The target is the TnpV protein from Eubacterium.

Target sequence: MNITYSQQGDYLLPDLTVPEEMPMPQGRYASLRKTYLMQHHYGLYLNLLTQGKLNAHLTEIQETASRRMAQIIRQMMEIEDVSETLKANNPMKWTGLVNNIQRGAEEQILQELIYN

Starting antibody Fv, numbered sequentially along each chain: VH: QVQLQQSDAELVKPGASVKISCKASGYIFANDFIHWVKQKPEQGLEWIGYIELDDGSTKYNEKFKGKATLTADKSSSTAYMQLNSLTSEDSAVYFCKMQGLGYWGQGTTLTVSS VL: DIVMTQSQKFMSTSLGNRVSVTCKASQNVGNYLAWFQQKPGQSPKTLIYSASKRASGVPDRFTGSGSGTDFTLTINNVQSEDLAEYFCQQDQTTPLTFGGGTKLEIK

The predicted pose of the binder on its target:
């Protein structure tokens, strides 16, 4: 393994890479999870990376987050009676409910899957 | 209100293919996931895979790669599962299930008989 | 694969009683756990998602609890229509996997 280094503030840090079995997933939650691990759980990040399991982990995070977002949003829209009829009759209320539901769902997913 | 209606039971010969449909009504078909689940008599439930309705992305249980192919048609609000190279081990009831509200289709019984 | 274990295959109870169905995951699944009810000859019906949240139209006598690896579905004030098989399923890691089921009989 050839090791290169890069400047991070006042420190010179090793650039560590290994071959991955899977491609890097492209998605918001995969990106946020990777950044969080690098910043707050660097030991776990390196462990996953050196075992060739990082991209698999990030893929599972992205996929699980997407399914849970769909689930939470649909359940909350049913509870709040968010419908095409509401959109037609009261578009300002519809927009407010949709925005609140989407924000609440994402906050839940971030706490459950991303920032732990 | 959302309902999932599956196609009728199938009786087919070994080596054939079958395409099972799952039509959603009452909701916008996009922004959700359709899962497929296999159930044999006196056996548990097996997850086959899902299709993401907004872009057609799929995920399969490795056990069913090559056996099952998942597709969807947004214009008809219908998801499909094709099963290939059928054997008696494929005889089962197959369900579709919506991720969002958790509704299940009524099931499609597949019988593979020589 | 994450193995979901329901140690009780059969349970028997009387009307009005409280019964608890358990489910154990072979590894941590957080709260990504659902419970389904399947009556004879019918498709499954979703009772609980996210370990503890009731699906729409599910009576409040059904409650889900637990997180991580140990989960419980509790049915209070058991009714005759609760005669069914109950399955857990984890939704944390693919392949998604189901418990073996618990058949509830009512005396």
């Amino acid at each position: 393994m050839n090791i290169t280094y890069s400047q991070q503030g006042d420190y010179l840090l090793p650039d560590l890479t290994v071959p991955e079995e899977m491609p890097m997933p492209q998605g918001r939650y995969a990106s946020l999870r990777k950044t969080y691990l690098m910043q707050h759980h660097y030991g776990l990040y390196l462990n996953l990376l050196t075992q060739g399991k990082l991209n698999a982990h990030l893929t599972e995070i992205q996929e699980t987050a997407s399914r849970r977002m769909a689930q939470i949003i649909r359940q909350m829209m049913e509870i709040e009676d968010v419908s095409e009829t509401l959109k037609a009759n009261n578009p300002m209320k519809w927009t407010g409910l949709v925005n609140n539901i989407q924000r609440g769902a994402e906050e839940q997913i971030l706490q459950e899957l991303i920032y732990n | 209100q959302v309902q999932l209606q599956q196609s009728d039971a199938e009786l087919v010969k070994p080596g054939a293919s079958v395409k099972i449909s799952c039509k959603a009504s009452g909701y916008i078909f996009a922004n959700d996931f359709i899962h497929w689940v296999k159930q044999k008599p006196e056996q548990g439930l097996e997850w086959i895979g899902y299709i993401e309705l907004d872009d057609g992305s799929t995920k399969y249980n490795e056990k069913f790669k090559g056996k099952a192919t998942l597709t969807a048609d947004k214009s008809s609000s219908t998801a499909y599962m094709q099963l290939n190279s059928l054997t008696s081990e494929d005889s089962a009831v197959y369900f579709c299930k919506m991720q969002g509200l958790g509704y299940w289709g009524q099931g499609t019984t597949l019988t593979v008989s020589s | 694969d994450i193995v979901m274990t329901q140690s009780q295959k059969f349970m028997s109870t009387s009307l009005g009683n409280r019964v608890s169905v358990t489910c154990k995951a072979s590894q941590n699944v957080g709260n990504y756990l659902a419970w389904f009810q399947q009556k004879p000859g019918q498709s499954p019906k979703t009772l609980i998602y996210s370990a503890s949240k009731r699906a729409s139209g599910v009576p409040d006598r059904f409650t889900g609890s637990g997180s991580g690896t140990d989960f419980t579905l509790t049915i209070n004030n058991v009714q005759s229509e609760d005669l069914a098989e109950y399955f857990c399923q984890q939704d944390q890691t693919t392949p998604l996997t189901f418990g073996g089921g618990t058949k509830l009989e009512i005396k």

All structures and binding changes here are computed, reflecting a model's assessment of each variant's interface rather than any measurement.

The first variant combines heavy-chain F33H and Q99E with light-chain Q92E. In the starting design, heavy-chain F33 lies against target S66, R67 and A70, heavy-chain Q99 also touches R67, and light-chain Q92 has a backbone hydrogen bond with target T64. The combination is predicted to improve binding and becomes the current lead.

The pose shifts. Heavy-chain H33 hydrogen-bonds to target S66, heavy-chain E99 forms a salt bridge with R67 and a hydrogen bond with Q71, and light-chain E92 makes its backbone hydrogen bond with R68 instead. The heavy-chain CDR-H1 loop gives up backbone bonds to target R74 but reaches M77 and W94. Adding carboxylates beside neighboring arginines plausibly helps, though the edits cannot be credited separately.

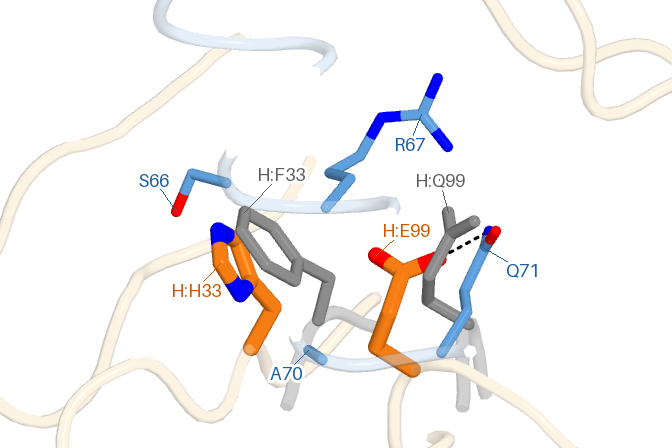
Heavy-chain F33H and Q99E beside target S66, R67, A70 and Q71, with old side chains in gray, new ones in orange and target residues in blue. Only one of the repeated predictions is pictured each time, with dashes for its possible hydrogen bonds; only those that persist from model to model count as bonds in the text.

Light-chain T93S removes a methyl group from a CDR-L3 residue that only grazes target E60 and R67. This variant outperforms the current lead in silico and replaces it. The serine has no persistent contact with the target, and heavy-chain L101 loses touch with target Q75 and E78, so the contacts do not explain the gain.

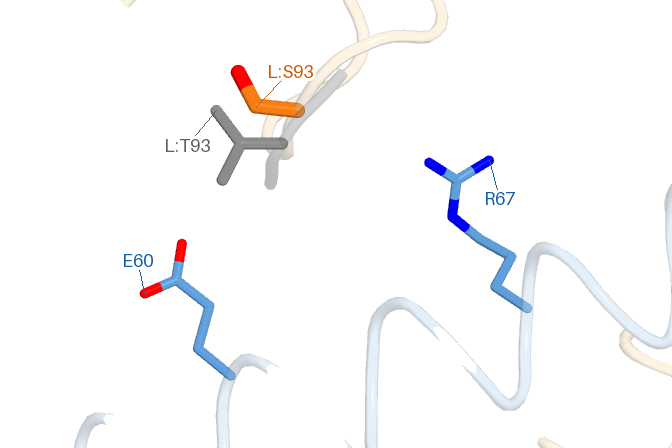
Light-chain T93S near target E60 and R67.

Next come heavy-chain E99D and light-chain Y49R and S56F. Heavy-chain E99 engages target R67, A70 and Q71, while light-chain Y49, a framework residue, rests on target Q75 and light-chain S56 on E78. The calculation strongly disfavors the set and cannot place the antibody reliably. Aspartate keeps the charge but may be too short to bridge R67 and Q71, although either light-chain edit could also be responsible.

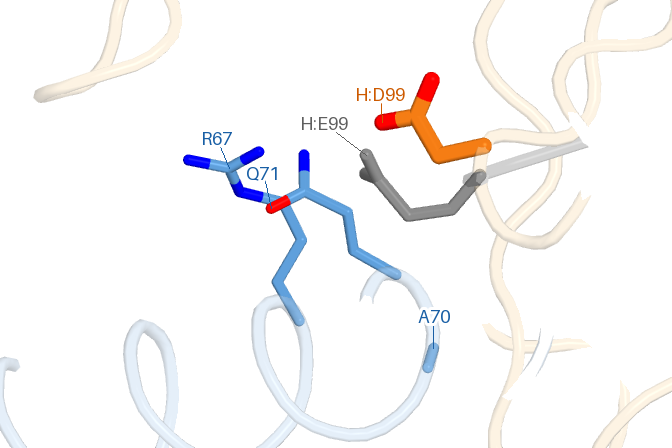
Heavy-chain E99D laid onto the earlier design's pose, with target R67, A70 and Q71.

Heavy-chain Y27N and L101V are tried with light-chain D91N. Heavy-chain Y27 touches target W94 and has backbone hydrogen bonds with R74 and E84, heavy-chain L101 leans on R74, and light-chain D91 pairs with both R67 and R68. Binding is predicted to diminish sharply.

Heavy-chain N27 stays near target S83 and E84 but leaves W94, and heavy-chain V101 contacts Q75 and E78 instead of R74. Light-chain N91 keeps a hydrogen bond to target Q71 but cannot form salt bridges. The lost charge and lost hydrophobic contact are both likely costs, which a new bridge from light-chain E92 to target R68 apparently does not offset.

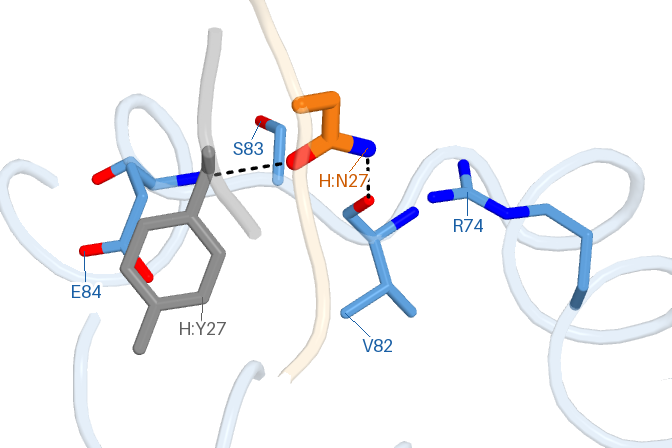
Heavy-chain Y27N, with the old binder laid onto the new pose, beside target R74, V82, S83 and E84.

Another variant carries heavy-chain D32K and Y50L and light-chain L96Y. Heavy-chain D32 forms a salt bridge with target R74, heavy-chain Y50 lies against R67, and light-chain L96 just brushes that same arginine. The result is computed to be highly unfavorable, with no dependable binding mode. Putting a lysine opposite R74 is the obvious suspect, but the other edits also reshape the surroundings of R67.

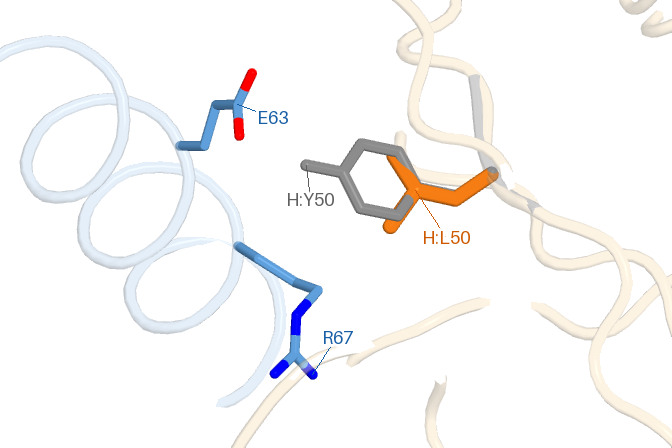
Heavy-chain Y50L laid onto the earlier design's pose, with target E63 and R67.

Heavy-chain G26R and H33W and light-chain Y32W all add bulk. Heavy-chain G26 sits at the fringe of target E84, heavy-chain H33 covers S66, R67 and A70, and light-chain Y32 rests against R68. This variant underperforms badly in silico, and its placement is uncertain. The indoles may crowd the target helix, but there are no trustworthy contacts to confirm that.

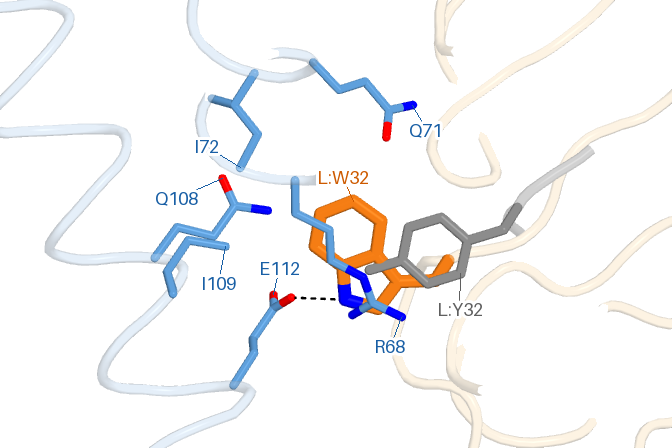
Light-chain Y32W among target R68, Q71, I72, Q108, I109 and E112.

Heavy-chain H33F restores the original ring over target S66, R67 and A70. It comes with light-chain Y49T, at the residue touching target Q75, and light-chain L96I, at the edge of R67. Together they are predicted to impair binding severely.

The phenylalanine touches the same residues as the histidine, but light-chain T49 scarcely reaches target Q75. Heavy-chain E99 also comes away from target A70, and light-chain D91 loses its backbone bond with R67. The fit seems looser, though these modest changes hardly account for so large a drop.

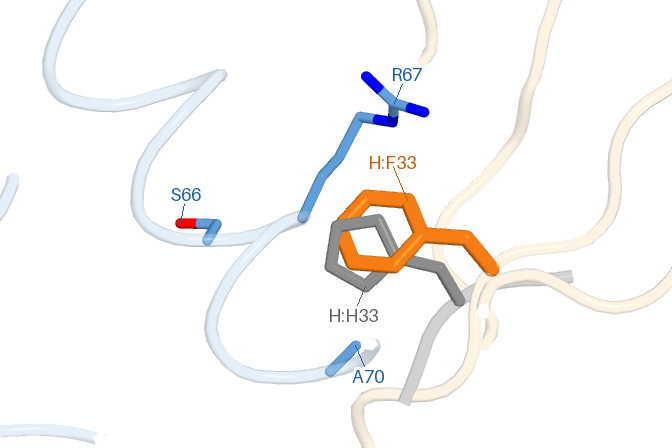
Heavy-chain H33F against target S66, R67 and A70.

Heavy-chain G26D and N31L are paired with light-chain Y32M. The old residues lie, respectively, just within reach of target E84, against A70 and against R68. The calculation disfavors this variant by a wide margin and finds no convincing arrangement of the complex. An aspartate near E84 could be repelled, and replacing glycine may strain the loop, but the cause remains open.

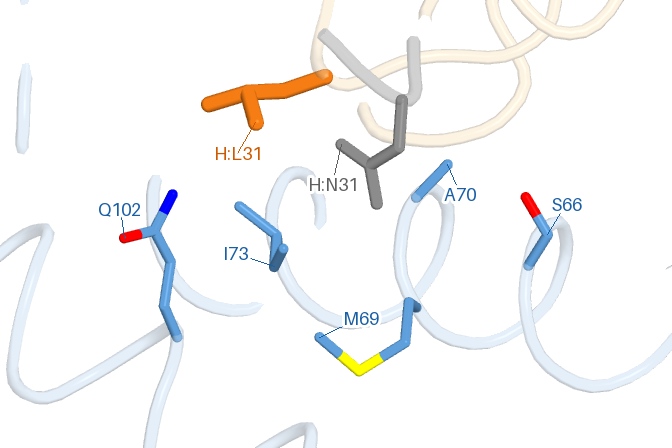
Heavy-chain N31L laid onto the earlier design's pose, with target S66, M69, A70, I73 and Q102.

The following variant has heavy-chain Y27M with light-chain G30K and Y32R. Heavy-chain Y27 contacts target R74, E84 and W94, light-chain G30 has no lasting contact, and light-chain Y32 lies along target R68. These edits are predicted to boost binding, and the variant takes over as the current lead.

Heavy-chain M27 keeps the backbone hydrogen bonds and nestles against target S83, E84 and W94, while heavy-chain F29 now also reaches W94. Light-chain R32 forms a salt bridge with target E112, though it sits close to the like-charged R68. A new bridge from light-chain E92 to R68 may ease that repulsion. Heavy-chain K59 gains a bridge to target E60, and light-chain K30 makes no steady contact. Closer hydrophobic packing and a richer charge network are both reasonable explanations.

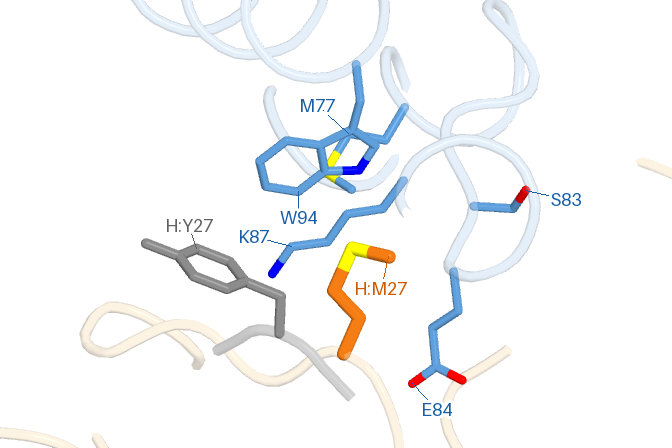
Heavy-chain Y27M beside target M77, S83, E84, K87 and W94.

Heavy-chain M27Y and H33Y are then combined with light-chain E92H. Heavy-chain M27 occupies the patch by target W94, heavy-chain H33 touches R67 and A70, and light-chain E92 pairs with R68. The variant falls far short of the current lead in silico.

The antibody adopts a different pose, with heavy-chain Y27 at target R103, heavy-chain Y33 at target M92 and T95, and light-chain H92 out of contact. Tyrosine at heavy-chain position 27 was compatible with the original site earlier, so the larger ring at 33 or the lost light-chain acid is the likelier cause.

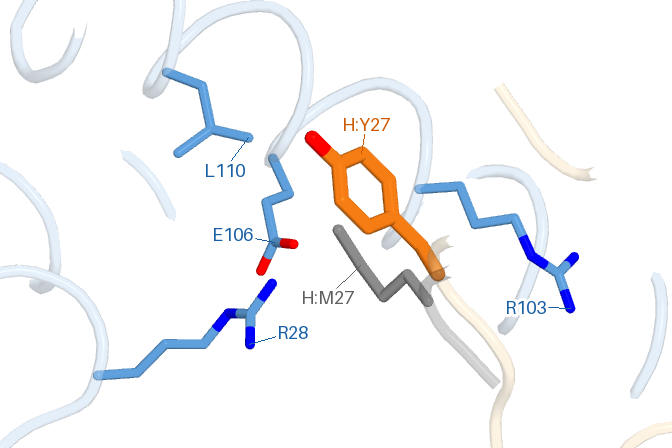
Heavy-chain M27Y, with the old binder laid onto the new pose, near target R28, R103, E106 and L110.

F29M, D32S and E99Q all fall in the heavy chain. F29 sits against target R74, M77 and W94, while D32 and E99 form salt bridges with target R74 and R67, respectively. Their replacement is computed to be strongly unfavorable, leaving no well-defined complex. Neutralizing both acids probably removes much of what positions the heavy chain on the helix, and losing the ring may add to that.

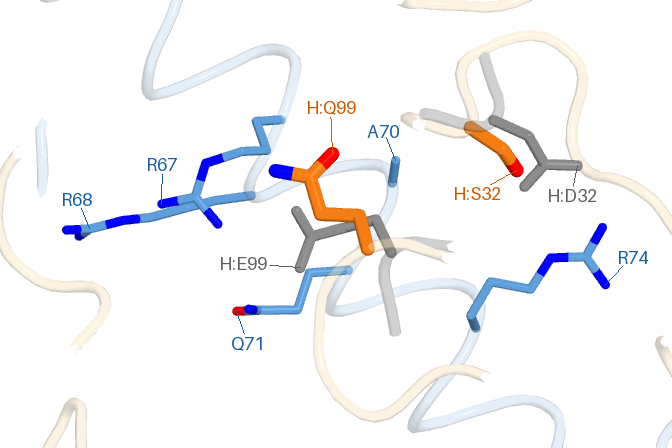
Heavy-chain E99Q and D32S laid onto the earlier design's pose, with target R67, R68, A70, Q71 and R74.

Another heavy-chain set is F29L, K59R and G100E. F29 reaches target R74, M77 and W94, K59 bridges to target E60 and E63, and G100 lightly contacts target Q71, R74 and Q75. Predicted binding is greatly diminished.

Heavy-chain L29 no longer reaches W94, and heavy-chain R59 keeps the bridge to E60 but not to E63. Heavy-chain E100 gains a hydrogen bond to target Q75, yet both heavy-chain E99 and light-chain D91 lose their salt bridges with R67. A side chain in place of the glycine may disturb this central pairing, and new hydrogen bonds seem a poor exchange for it.

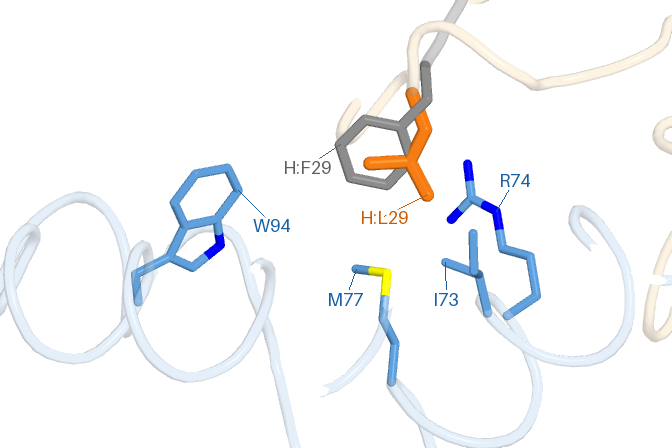
Heavy-chain F29L beside target I73, R74, M77 and W94.

Heavy-chain Y50I and L101I are tested alongside light-chain S56Y. The residues being replaced touch target R67, R74 and E78, respectively. The calculation heavily disfavors the combination. The antibody settles elsewhere, with heavy-chain I50 on target M92, heavy-chain I101 on L97 and light-chain Y56 skimming E80. An aromatic face suits an arginine neighbor, so losing heavy-chain Y50 may matter, but no variant isolates it.

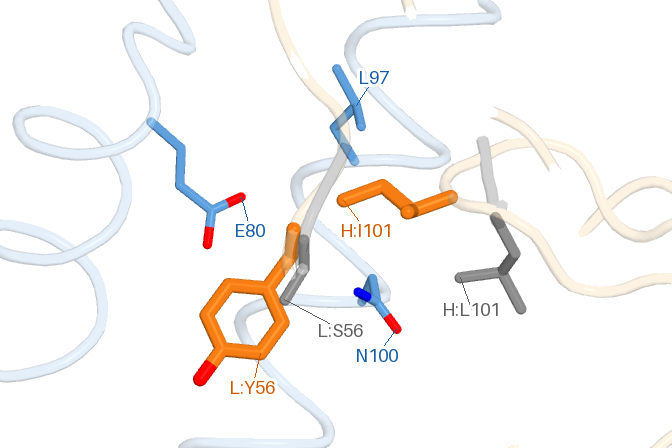
Heavy-chain L101I and light-chain S56Y, with the old binder laid onto the new pose, near target E80, L97 and N100.

Heavy-chain E99G, on its own, removes the side chain that bridges to target R67, hydrogen-bonds to Q71 and touches A70. It is predicted to impair binding substantially. The glycine has no stable contact, the pose shifts, light-chain D91 loses its own bridge to target R67, and heavy-chain L101 leaves R74. The glutamate therefore appears to hold its neighbors in register, although glycine's flexibility could contribute too.

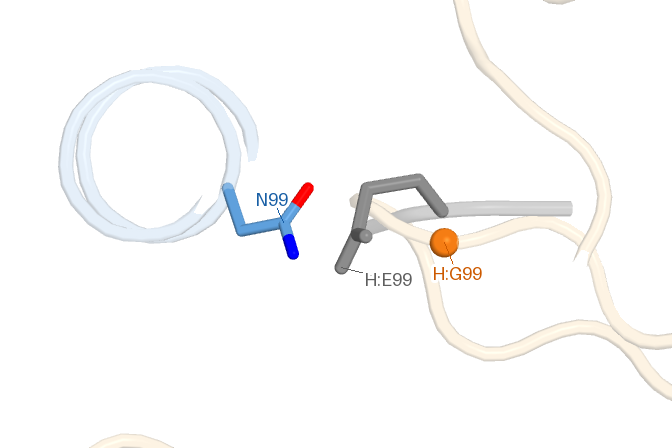
Heavy-chain E99G, with the old binder laid onto the new pose, near target N99.

Heavy-chain E99Y and G100T come with light-chain S56N. Heavy-chain E99 engages target R67, A70 and Q71, heavy-chain G100 lies close to Q71, R74 and Q75, and light-chain S56 touches E78. In silico the variant underperforms by a long way, and no reliable pose emerges. Losing the carboxylate while enlarging CDR-H3 probably spoils the fit against the helix.

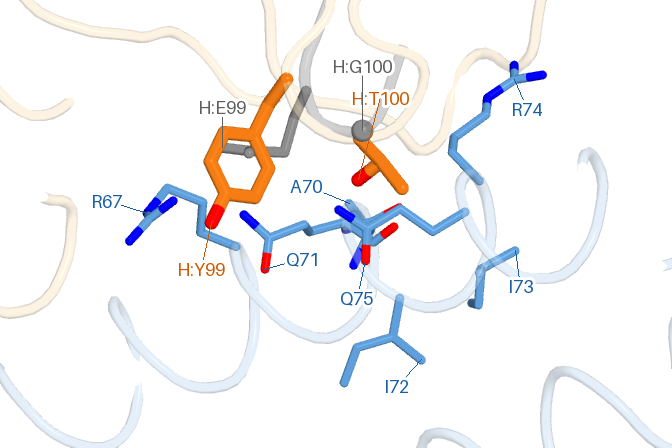
Heavy-chain E99Y and G100T laid onto the earlier design's pose, with target R67, A70, Q71, I72, I73, R74 and Q75.

Heavy-chain D32G is a single edit at the CDR-H1 residue that pairs with target R74. It is computed to be very unfavorable, and the antibody can no longer be placed with confidence. This suggests the salt bridge is an anchor, consistent with the variants carrying lysine or serine here, though glycine may also loosen the loop.

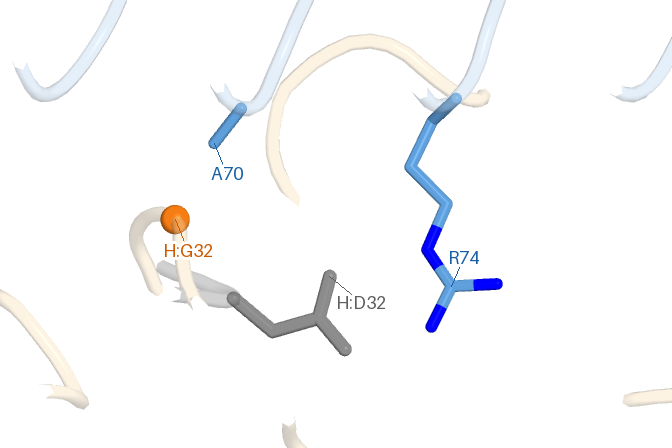
Heavy-chain D32G laid onto the earlier design's pose, with target A70 and R74.

Light-chain D91F replaces the aspartate that forms a salt bridge with target R67 and a hydrogen bond with Q71. The edit is predicted to diminish binding markedly. The phenylalanine rests on Q71 and has a backbone hydrogen bond with R67, but its predecessor's salt bridge is gone, as is that of heavy-chain E99. Since removing either acid breaks the other's bridge, they seem to grip R67 cooperatively.

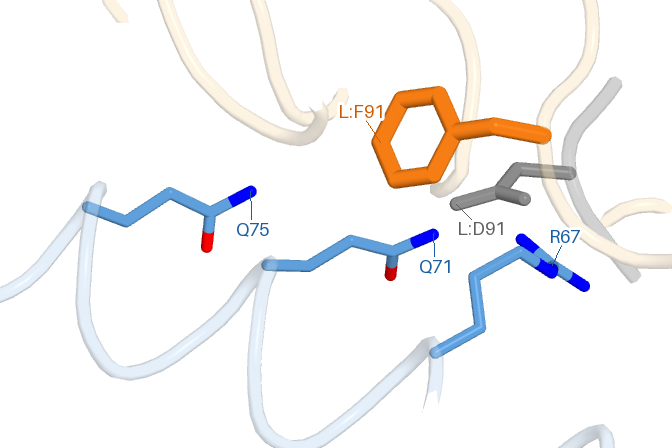
Light-chain D91F beside target R67, Q71 and Q75.

The best design overall is the current lead, carrying heavy-chain Y27M, F33H and Q99E and light-chain G30K, Y32R, Q92E and T93S. It far outperforms the starting design in silico, and its interface is modelled with confidence.

Final sequence: VH: QVQLQQSDAELVKPGASVKISCKASGMIFANDHIHWVKQKPEQGLEWIGYIELDDGSTKYNEKFKGKATLTADKSSSTAYMQLNSLTSEDSAVYFCKMEGLGYWGQGTTLTVSS VL: DIVMTQSQKFMSTSLGNRVSVTCKASQNVKNRLAWFQQKPGQSPKTLIYSASKRASGVPDRFTGSGSGTDFTLTINNVQSEDLAEYFCQQDESTPLTFGGGTKLEIK

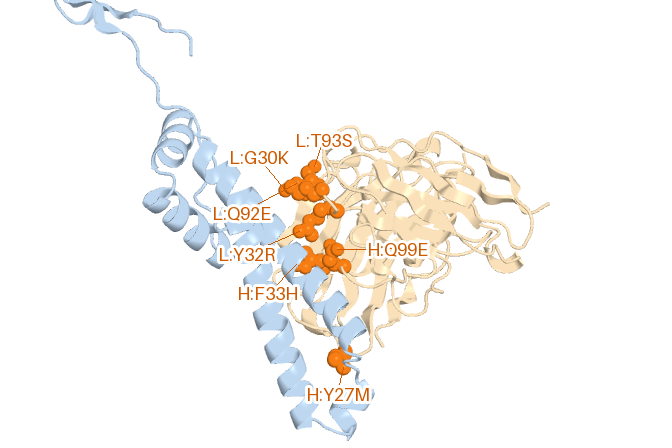
The whole final complex, with the target in pale blue, the binder in pale orange and side chains that differ from the start as orange spheres.

Above all, the predictions favor acids facing the arginines of the target helix: heavy-chain E99 and light-chain D91 at R67, also hydrogen-bonding to Q71, and heavy-chain D32 at R74. Single edits support each of these. On the weaker evidence of combined edits, they favor light-chain E92 at target R68 and basic residues on the flanks, with heavy-chain K59 at target E60 and E63 and light-chain R32 at E112.

Around those charges, the favored design places hydrophobic heavy-chain M27 and F29 at the target's M77 and W94 patch, and heavy-chain H33 and Y50 against R67. The predictions argue most clearly against removing any of the central acids, and more tentatively against a larger ring at heavy-chain position 33, a side chain at heavy-chain G100, or losing the aromatic residues at heavy-chain 29 and 50.